# Designing an antibody Fv against a Frankiaceae response regulator receiver protein

The target is a response regulator receiver protein from Frankiaceae: MRAIGTRPYIPGRALIVDDNDMIRTLVSRLLSHDGHEVDAAASVEDALALPVADYHALIIDVRLGAERGTDLIERLRSQDPSMPARCLLLTGGIDDDLPPDVAVLYKPFTADDLSAAVRALGDVQPSGASPR

The starting Fv, numbered sequentially along each chain: VH: QVQLTESGPGLVAPSQSLSITCTVSGFLLLIYRVHWVRQPPGKGLEWLVVIASERKKYYNSALKSRLSISKDNSKSQVFLKMNSLQTDDTAMYYCARLATDAYWGQGTTLTVSS VL: DIELTQSPATLSVTPGDSVSLSCRASQSIKNRLHWYQQKSHESPRLLIKYASVLESGIPSRFSGSGSGTDFTLSINSVETEDFGMYFCQQLYTSPYTFGGGTKLEIK

A model of the two together, with the target as the first chain:
């Protein structure tokens, strides 16, 4: 294994999907502080109304009221099988059916944990992305 | 680039314990799962265990009583322990990331012999 | 535990033949099935993910199909480098079990 210097992290567009106002606000603030352009959605349908292919990172709570964040993942996967690689699931519970191809961050997490997690996704470029 | 490397004792006597370390680079253990898989000589692949977090660990049902797994996210290391080794635990032991793409280590051979 | 049954255990073919390998799950796993190739003394190599998505760098003569319980790996016009072991793995629920394998060998 050859050691390589740290690549610069370049913030991009991020989407937070969470029906909890406090979590949505917290994550938006943390990611904006890191330099991301952050949009937010409170539901699966609100998220799908956005240009999801343009987001560098999609941070999705597993529980979205009556819906599940994994339902959003499956909708995204059906549109583009590369989309799950840009997703980060947030969970506070014991959800045994989480897809193994999606990164997961367990609550509680620190601000540093979230920043590192999203940075780890930041090496993935949106497929067919257009500059905005 | 994603890499995984296993490090283990090579030769161990029966009834003792195995400790194998998987060192990873190119991804964060905080958010990606690492699986352990073994392969006895000339046989198929046997999935052993995965750690998602300290609260979410999933085990091969037949081996659960002998397996433990932990990780150190800051050191990028996953630790596998197997107790009460027998000669039929002789195998190549792999760590692997089985997410969007599959990345496997080269494996480390464990021989259990008296 | 979800059992994966691969058939046949061995396929003997001549280069240029087209073949299909079967993997059958004991219950529905939707599309959460990966196919691997393993040559002697090597780590497994991912060929097909999620039943039908070809992994980057894998030749297009490989394809996968199926959903639910019945899955097929197809190799159109087998080449000499294709001989070896093939395993399926389900990634639907833990334990994330493997099939017993199919050996593809030269006739």
């Amino acid at each position: 294994m050859r050691a390589i210097g740290t690549r610069p992290y370049i913030p991009g567009r991020a989407l937070i999907v969470d029906d909890n106002d406090m979590i949505r606000t917290l994550v938006s603030r943390l990611l904006s502080h890191d330099g991301h352009e952050v949009d937010a959605a409170a539901s699966v349908e609100d998220a799908l109304a956005l240009p999801v292919a343009d987001y560098h990172a999609l941070i999705i709570d597993v529980r979205l009221g009556a819906e599940r964040g994994t339902d959003l993942i499956e909708r995204l996967r059906s549109q583009d099988p590369s989309m799950p690689a840009r997703c980060l699931l947030l969970t506070g519970g014991i959800d045994d059916d989480l897809p193994p191809d999606v990164a997961v961050l367990y609550k509680p997490f620190t601000a540093d944990d979230l920043s590192a997690a999203v940075r780890a996704l930041g090496d993935v470029q949106p497929s067919g992305a257009s500059p905005r | 680039q994603v890499q995984l490397t296993e490090s283990g004792p090579g030769l161990v006597a029966p009834s003792q314990s195995l400790s194998i370390t998987c060192t990873v680079s190119g991804f964060l253990l905080l958010i990606y799962r690492v699986h352990w898989v073994r392969q006895p000589p000339g046989k198929g692949l046997e999935w052993l265990v995965v750690i998602a977090s300290e609260r979410k660990k999933y085990y091969n049902s037949a081996l659960k009583s002998r397996l433990s797994i932990s990780k150190d996210n800051s050191k990028s290391q996953v630790f596998l322990k197997m107790n009460s080794l027998q000669t039929d635990d002789t195998a190549m032991y792999y760590c692997a990331r089985l997410a969007t793409d599959a990345y496997w280590g080269q494996g480390t051979t464990l021989t259990v012999s008296s | 535990d979800i059992e994966l049954t691969q058939s046949p255990a061995t396929l003997s073919v001549t280069p240029g033949d087209s073949v299909s390998l079967s993997c059958r799950a004991s219950q529905s796993i939707k599309n959460r099935l990966h196919w691997y190739q393993q040559k002697s003394h090597e780590s497994p190599r991912l060929l097909i993910k999620y039943a039908s998505v070809l992994e980057s760098g894998i030749p297009s003569r490989f394809s996968g199909s199926g959903s639910g319980t019945d899955f097929t790996l197809s190799i159109n016009s087998v080449e000499t480098e294709d001989f070896g072991m093939y395993f399926c793995q389900q990634l639907y629920t833990s334990p994330y079990t493997f099939g017993g394998g199919t050996k593809l060998e030269i006739k």

All structures and binding effects here are model predictions, and experiments might show something different.

## 1. Heavy-chain L30→D

Q: Is heavy-chain L30→D harmful or helpful to the complex?

A: Very harmful, the model predicts. This CDR-H1 leucine packs against target L105 and D113, and with aspartate no reliable binding arrangement emerges. The likely cost is losing a nonpolar contact while placing a negative charge beside another. The starting design remains the baseline.

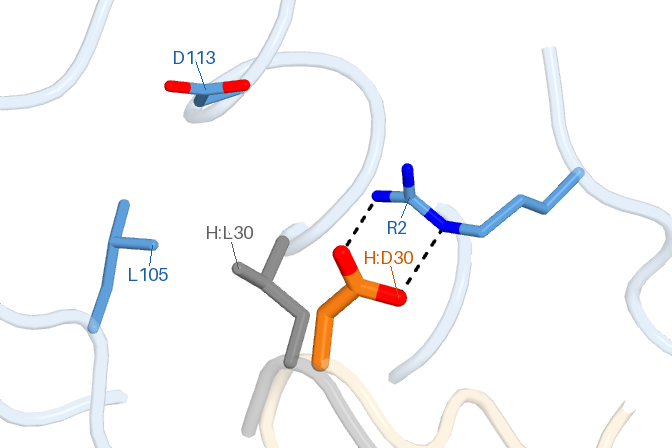
Heavy-chain L30→D near target L105 and D113, with the old side chain gray, the new one orange and target residues blue. In every panel, a dashed line is a polar contact in that particular model; only those that persist from model to model count as bonds in the text.

## 2. Heavy-chain S53→D and A99→G

Q: Could heavy-chain S53→D with A99→G cost the binder some of its grip?

A: No, the predicted grip tightens. In CDR-H2, aspartate lies against target Y106 as serine did. In CDR-H3, glycine only grazes target D101, where alanine packed. Heavy-chain T100 trades its contact with target A85 for a hydrogen bond to target D101, perhaps helped by glycine's flexibility, while heavy-chain K56 loses its salt bridge to target D96. Neither mutation can be credited alone; both enter the baseline.

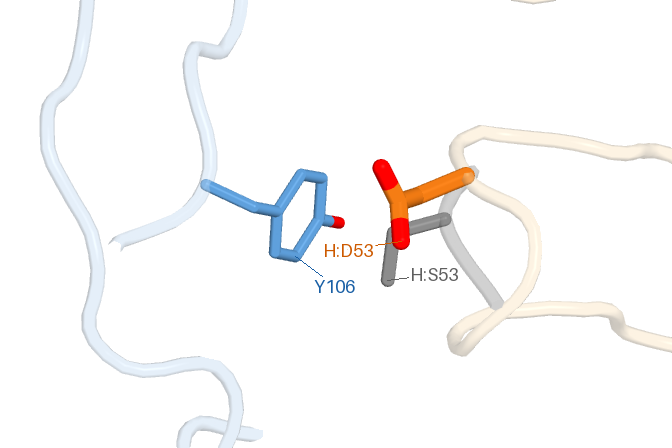
Heavy-chain S53→D beside target Y106.

## 3. Light-chain N31→D and V53→I

Q: What does light-chain N31→D with V53→I do to binding?

A: It strengthens predicted binding. Position 31, in CDR-L1, makes no lasting target contact either way. In CDR-L2, the longer isoleucine packs against target P81, which valine only brushes, a plausible nonpolar gain. The heavy-chain K56 salt bridge also returns, and heavy-chain V2 and Y103 reach target D123, so the cause is uncertain. Both mutations carry forward.

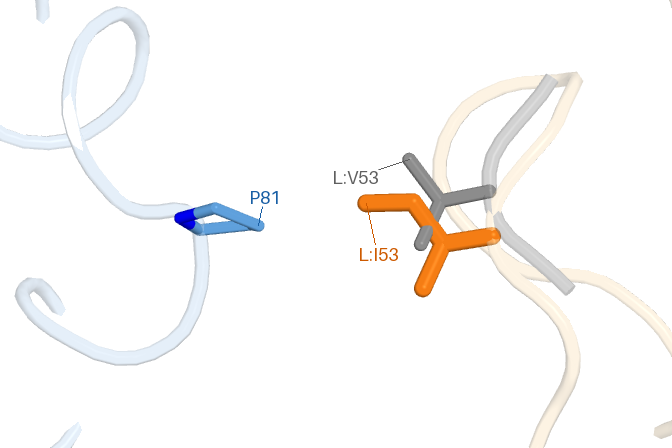
Light-chain V53→I beside target P81.

## 4. Heavy-chain D53→H

Q: Would heavy-chain D53→H likely compromise the binder's hold?

A: Unlikely; the hold is predicted to tighten. Both residues contact target Y106, but histidine's ring may suit an aromatic neighbor better than a carboxylate does. The gain comes despite lost hydrogen bonds from heavy-chain Y58 to target D96 and heavy-chain Y103 to target D123. Histidine joins the baseline.

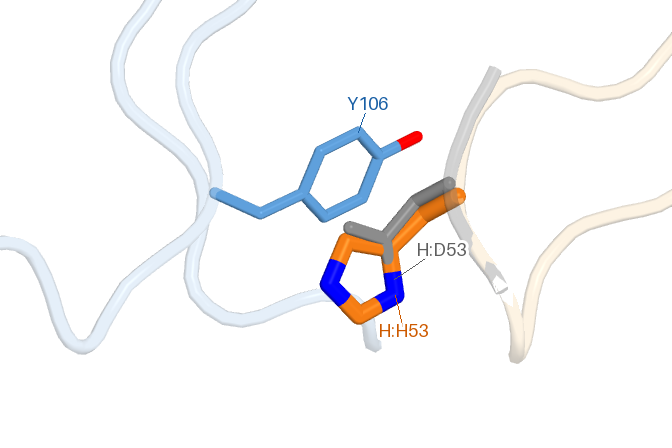
Heavy-chain D53→H beside target Y106.

## 5. Heavy-chain R33→N and light-chain I53→T

Q: Are heavy-chain R33→N and light-chain I53→T tolerated without loss of affinity?

A: No, predicted affinity falls. The CDR-H1 arginine hydrogen-bonds to the backbone of target L98, P99 and V102 and rests against target P100. Asparagine, probably too short, keeps none of this, and threonine gives up the contact with target P81. Heavy-chain Y58 regains its bond to target D96, but the baseline stands.

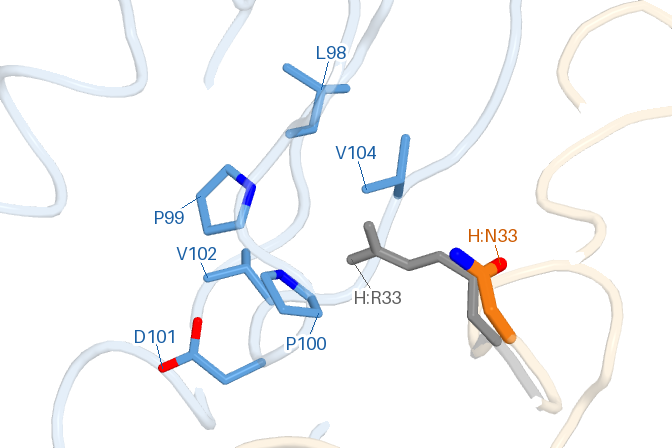
Heavy-chain R33→N beside target L98, P99, P100 and V102.

## 6. Heavy-chain L28→S and K56→N

Q: Is heavy-chain L28→S with K56→N harmful or helpful?

A: Strongly harmful in the prediction. The CDR-H1 leucine covers A116 and A120 on a target helix; serine scarcely reaches A120, and heavy-chain L30 loses touch with target D113. In CDR-H2, asparagine still lies against target Y106 and hydrogen-bonds to it, replacing lysine's bond to the target G93 backbone. Lost nonpolar packing seems the likelier cause. Neither mutation is kept.

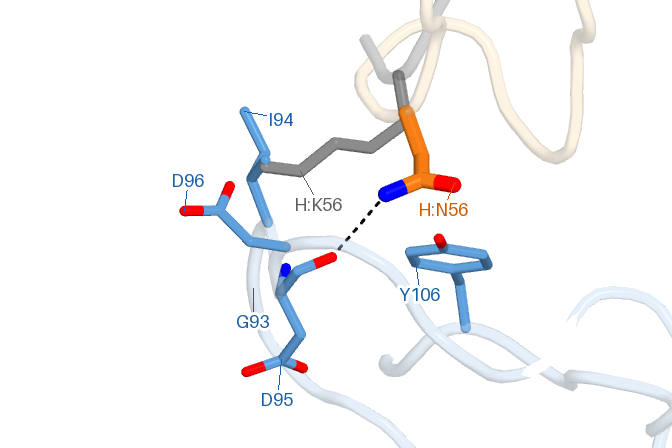
Heavy-chain K56→N near target G93 and Y106.

## 7. Heavy-chain R33→H and T100→V

Q: Could heavy-chain R33→H with T100→V cost the binder some grip?

A: Yes, the modelled grip loosens sharply. Histidine only skims target V104, losing arginine's bonds to the target loop. Valine touches target D101 but, lacking threonine's hydroxyl, no longer bonds to its backbone. Both mutations remove hydrogen bonds, so either could be responsible. The baseline is unchanged.

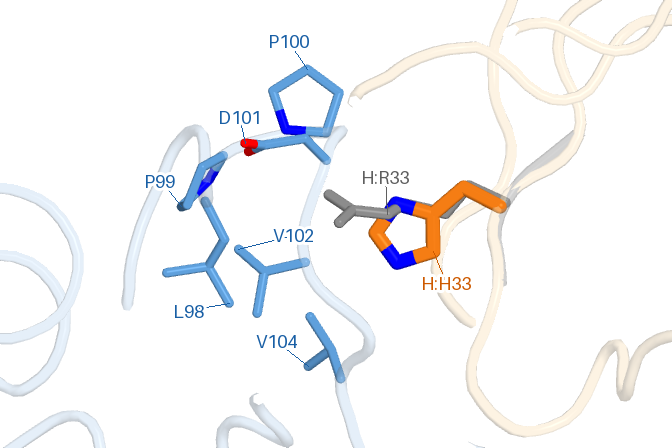
Heavy-chain R33→H near target L98, P99, P100, V102 and V104.

## 8. Light-chain S52→T

Q: What does light-chain S52→T do to binding?

A: Nothing notable; predicted binding holds steady. Neither residue at this CDR-L2 position engages the target consistently, so the extra methyl group presumably has nothing to add. The baseline keeps serine.

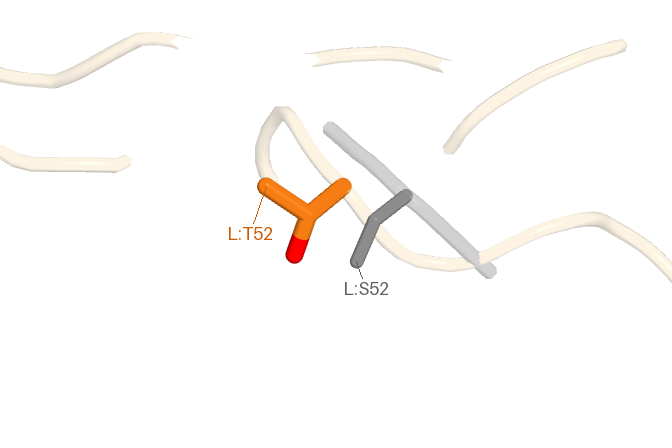
Light-chain S52→T, with no target residue close enough to draw.

## 9. Heavy-chain K56→N and light-chain Y96→T

Q: Would heavy-chain K56→N with light-chain Y96→T likely compromise the hold?

A: Unlikely; the computed hold stays about the same. Asparagine again trades the bond to target G93 for one to target Y106. In CDR-L3, threonine loses tyrosine's contact with target P100. Heavy-chain R33 shifts a backbone bond from target L98 to P100, while heavy-chain A52 and light-chain Y50 each lose some packing.

Tolerance of K56→N here points toward L28→S as the trouble in design 6, though neither is tested alone. The baseline stays.

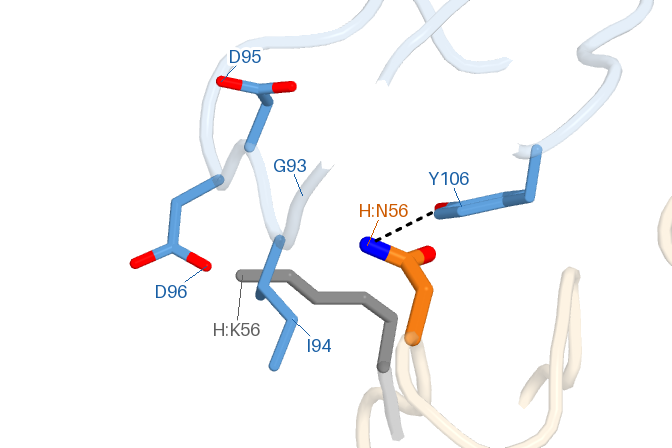
Heavy-chain K56→N near target G93 and Y106.

## 10. Light-chain P95→K

Q: Is light-chain P95→K tolerated without loss of affinity?

A: Yes, and predicted affinity even improves. Neither residue at this CDR-L3 position has a stable target contact. Heavy-chain R33 actually loses its bonds to target P99 and V102, and light-chain Y50 stops packing against target D101, so the contacts do not explain the gain. Lysine enters the baseline.

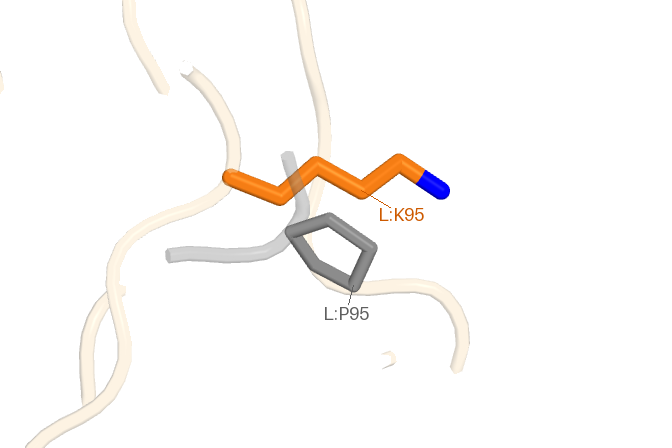
Light-chain P95→K, with no target residue close enough to draw.

## 11. Heavy-chain I31→L and light-chain Y50→E

Q: Is heavy-chain I31→L with light-chain Y50→E harmful or helpful?

A: Severely harmful, by prediction. The CDR-H1 isoleucine nestles among target L88, A103, V104, L105, A117 and A120. Leucine retains only A103, A117 and the backbone hydrogen bond to V104, suggesting that branching matters here. In CDR-L2, glutamate loses tyrosine's bond to target D101, which may repel it.

The binder also shifts. Light-chain K30 gains a salt bridge to target D97, while light-chain R32 loses one to target E74. The blame cannot be divided, and both mutations are dropped.

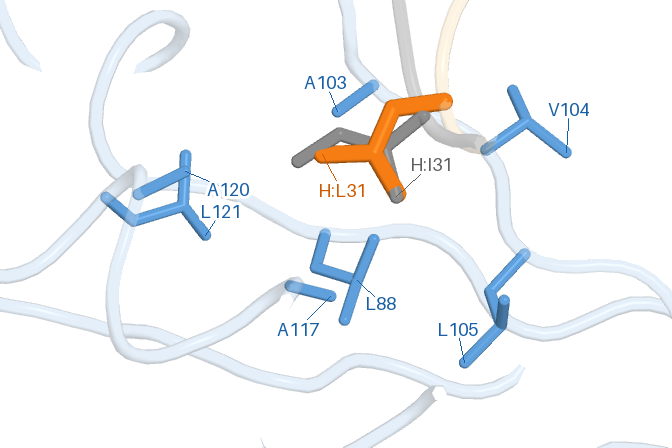
Heavy-chain I31→L among target L88, A103, V104, L105, A117 and A120.

## 12. Heavy-chain L30→E and D101→E

Q: Could heavy-chain L30→E with D101→E cost the binder some grip?

A: Yes, the predicted grip loosens drastically. The complex cannot be modelled with confidence. Glutamate replaces the leucine lying against target L105 and D113, while the CDR-H3 mutation preserves a negative charge at a position near target D123. The echo of design 1 suggests that position 30 tolerates acids poorly. The baseline holds.

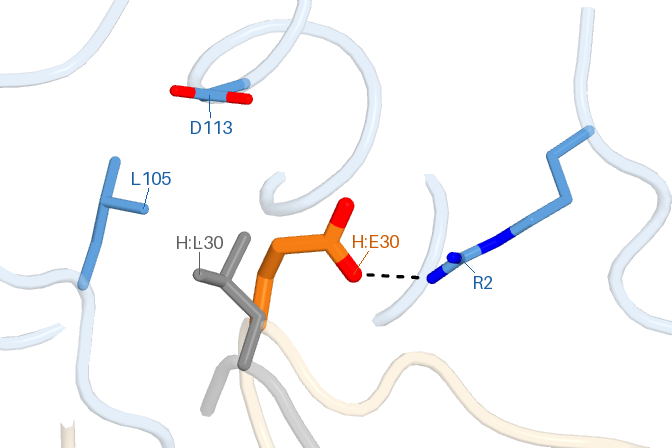
Heavy-chain L30→E near target L105 and D113.

## 13. Heavy-chain L28→N

Q: What does heavy-chain L28→N do to binding?

A: It greatly weakens predicted binding. Leucine's packing against target A116 and A120 gives way to an uncertain complex. Asparagine is similar in size but polar, so, taken with design 6, this suggests the alanines need a nonpolar partner. Leucine stays.

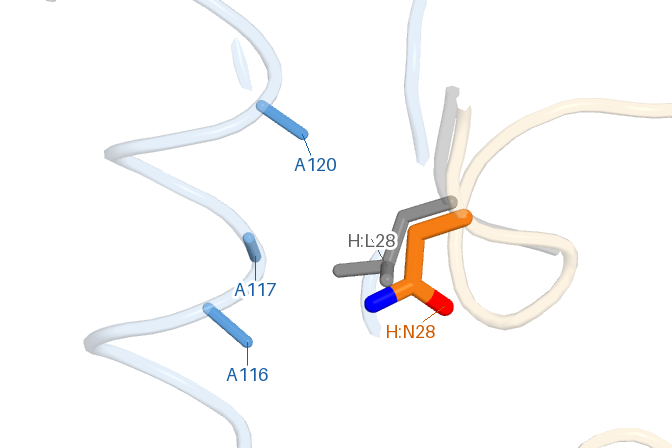
Heavy-chain L28→N near target A116, A117 and A120.

## 14. Heavy-chain K56→G and light-chain R32→K

Q: Would heavy-chain K56→G with light-chain R32→K likely compromise the hold?

A: Yes, and badly, the model predicts. Glycine abandons target Y106, which lysine and asparagine both contact. In CDR-L1, lysine keeps the salt bridge to target E74 and the like-charge proximity to target R77, but loses arginine's packing against R77. The binder shifts, and although heavy-chain R33 regains a bond to target P99, light-chain I53 leaves target P81 and light-chain S94 loses its bond to target D97. Either mutation could contribute; neither is kept.

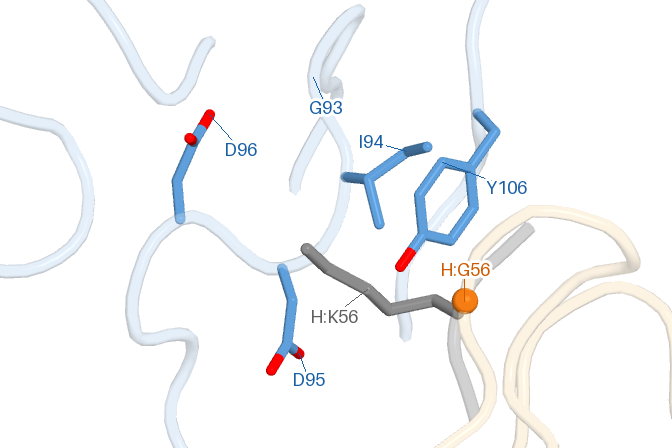
Heavy-chain K56→G near target G93 and Y106.

## What this target wants

Design 10 is the best overall, with a confidently modelled interface and far better predicted binding than the start. It carries heavy-chain S53→H and A99→G, and light-chain N31→D, V53→I and P95→K.

Its sequence: VH: QVQLTESGPGLVAPSQSLSITCTVSGFLLLIYRVHWVRQPPGKGLEWLVVIAHERKKYYNSALKSRLSISKDNSKSQVFLKMNSLQTDDTAMYYCARLGTDAYWGQGTTLTVSS VL: DIELTQSPATLSVTPGDSVSLSCRASQSIKDRLHWYQQKSHESPRLLIKYASILESGIPSRFSGSGSGTDFTLSINSVETEDFGMYFCQQLYTSKYTFGGGTKLEIK

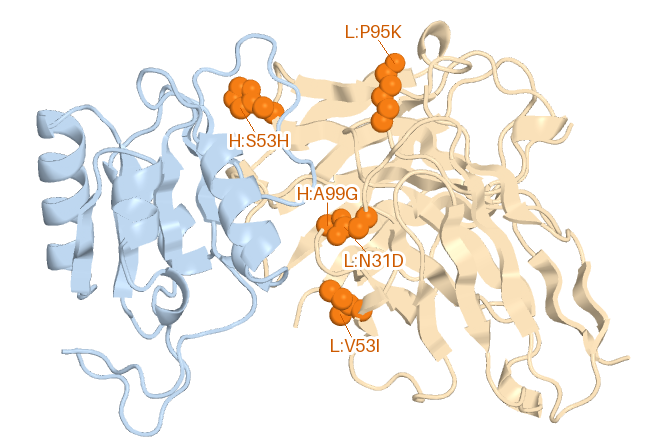
The final complex, with the target pale blue, the binder pale orange and side chains that differ from the start as orange spheres.

The predictions favor a nonpolar CDR-H1 anchor: heavy-chain L28 on target A116 and A120, L30 on target L105, and I31 between the target's strands and helix. At target Y106, they favor histidine at heavy-chain 53 and a side chain able to reach it from heavy-chain 56. Light-chain K95 is also preferred, for unclear reasons.

With less certainty, since the evidence comes from paired mutations, they favor a long arginine at heavy-chain 33 beside the target P100 loop, hydrogen-bond donors at heavy-chain 100 and light-chain 50 near target D101, isoleucine at light-chain 53 against target P81, and arginine at light-chain 32 facing target E74.

Above all, the predictions argue against polar residues at heavy-chain 28 and acidic ones at heavy-chain 30.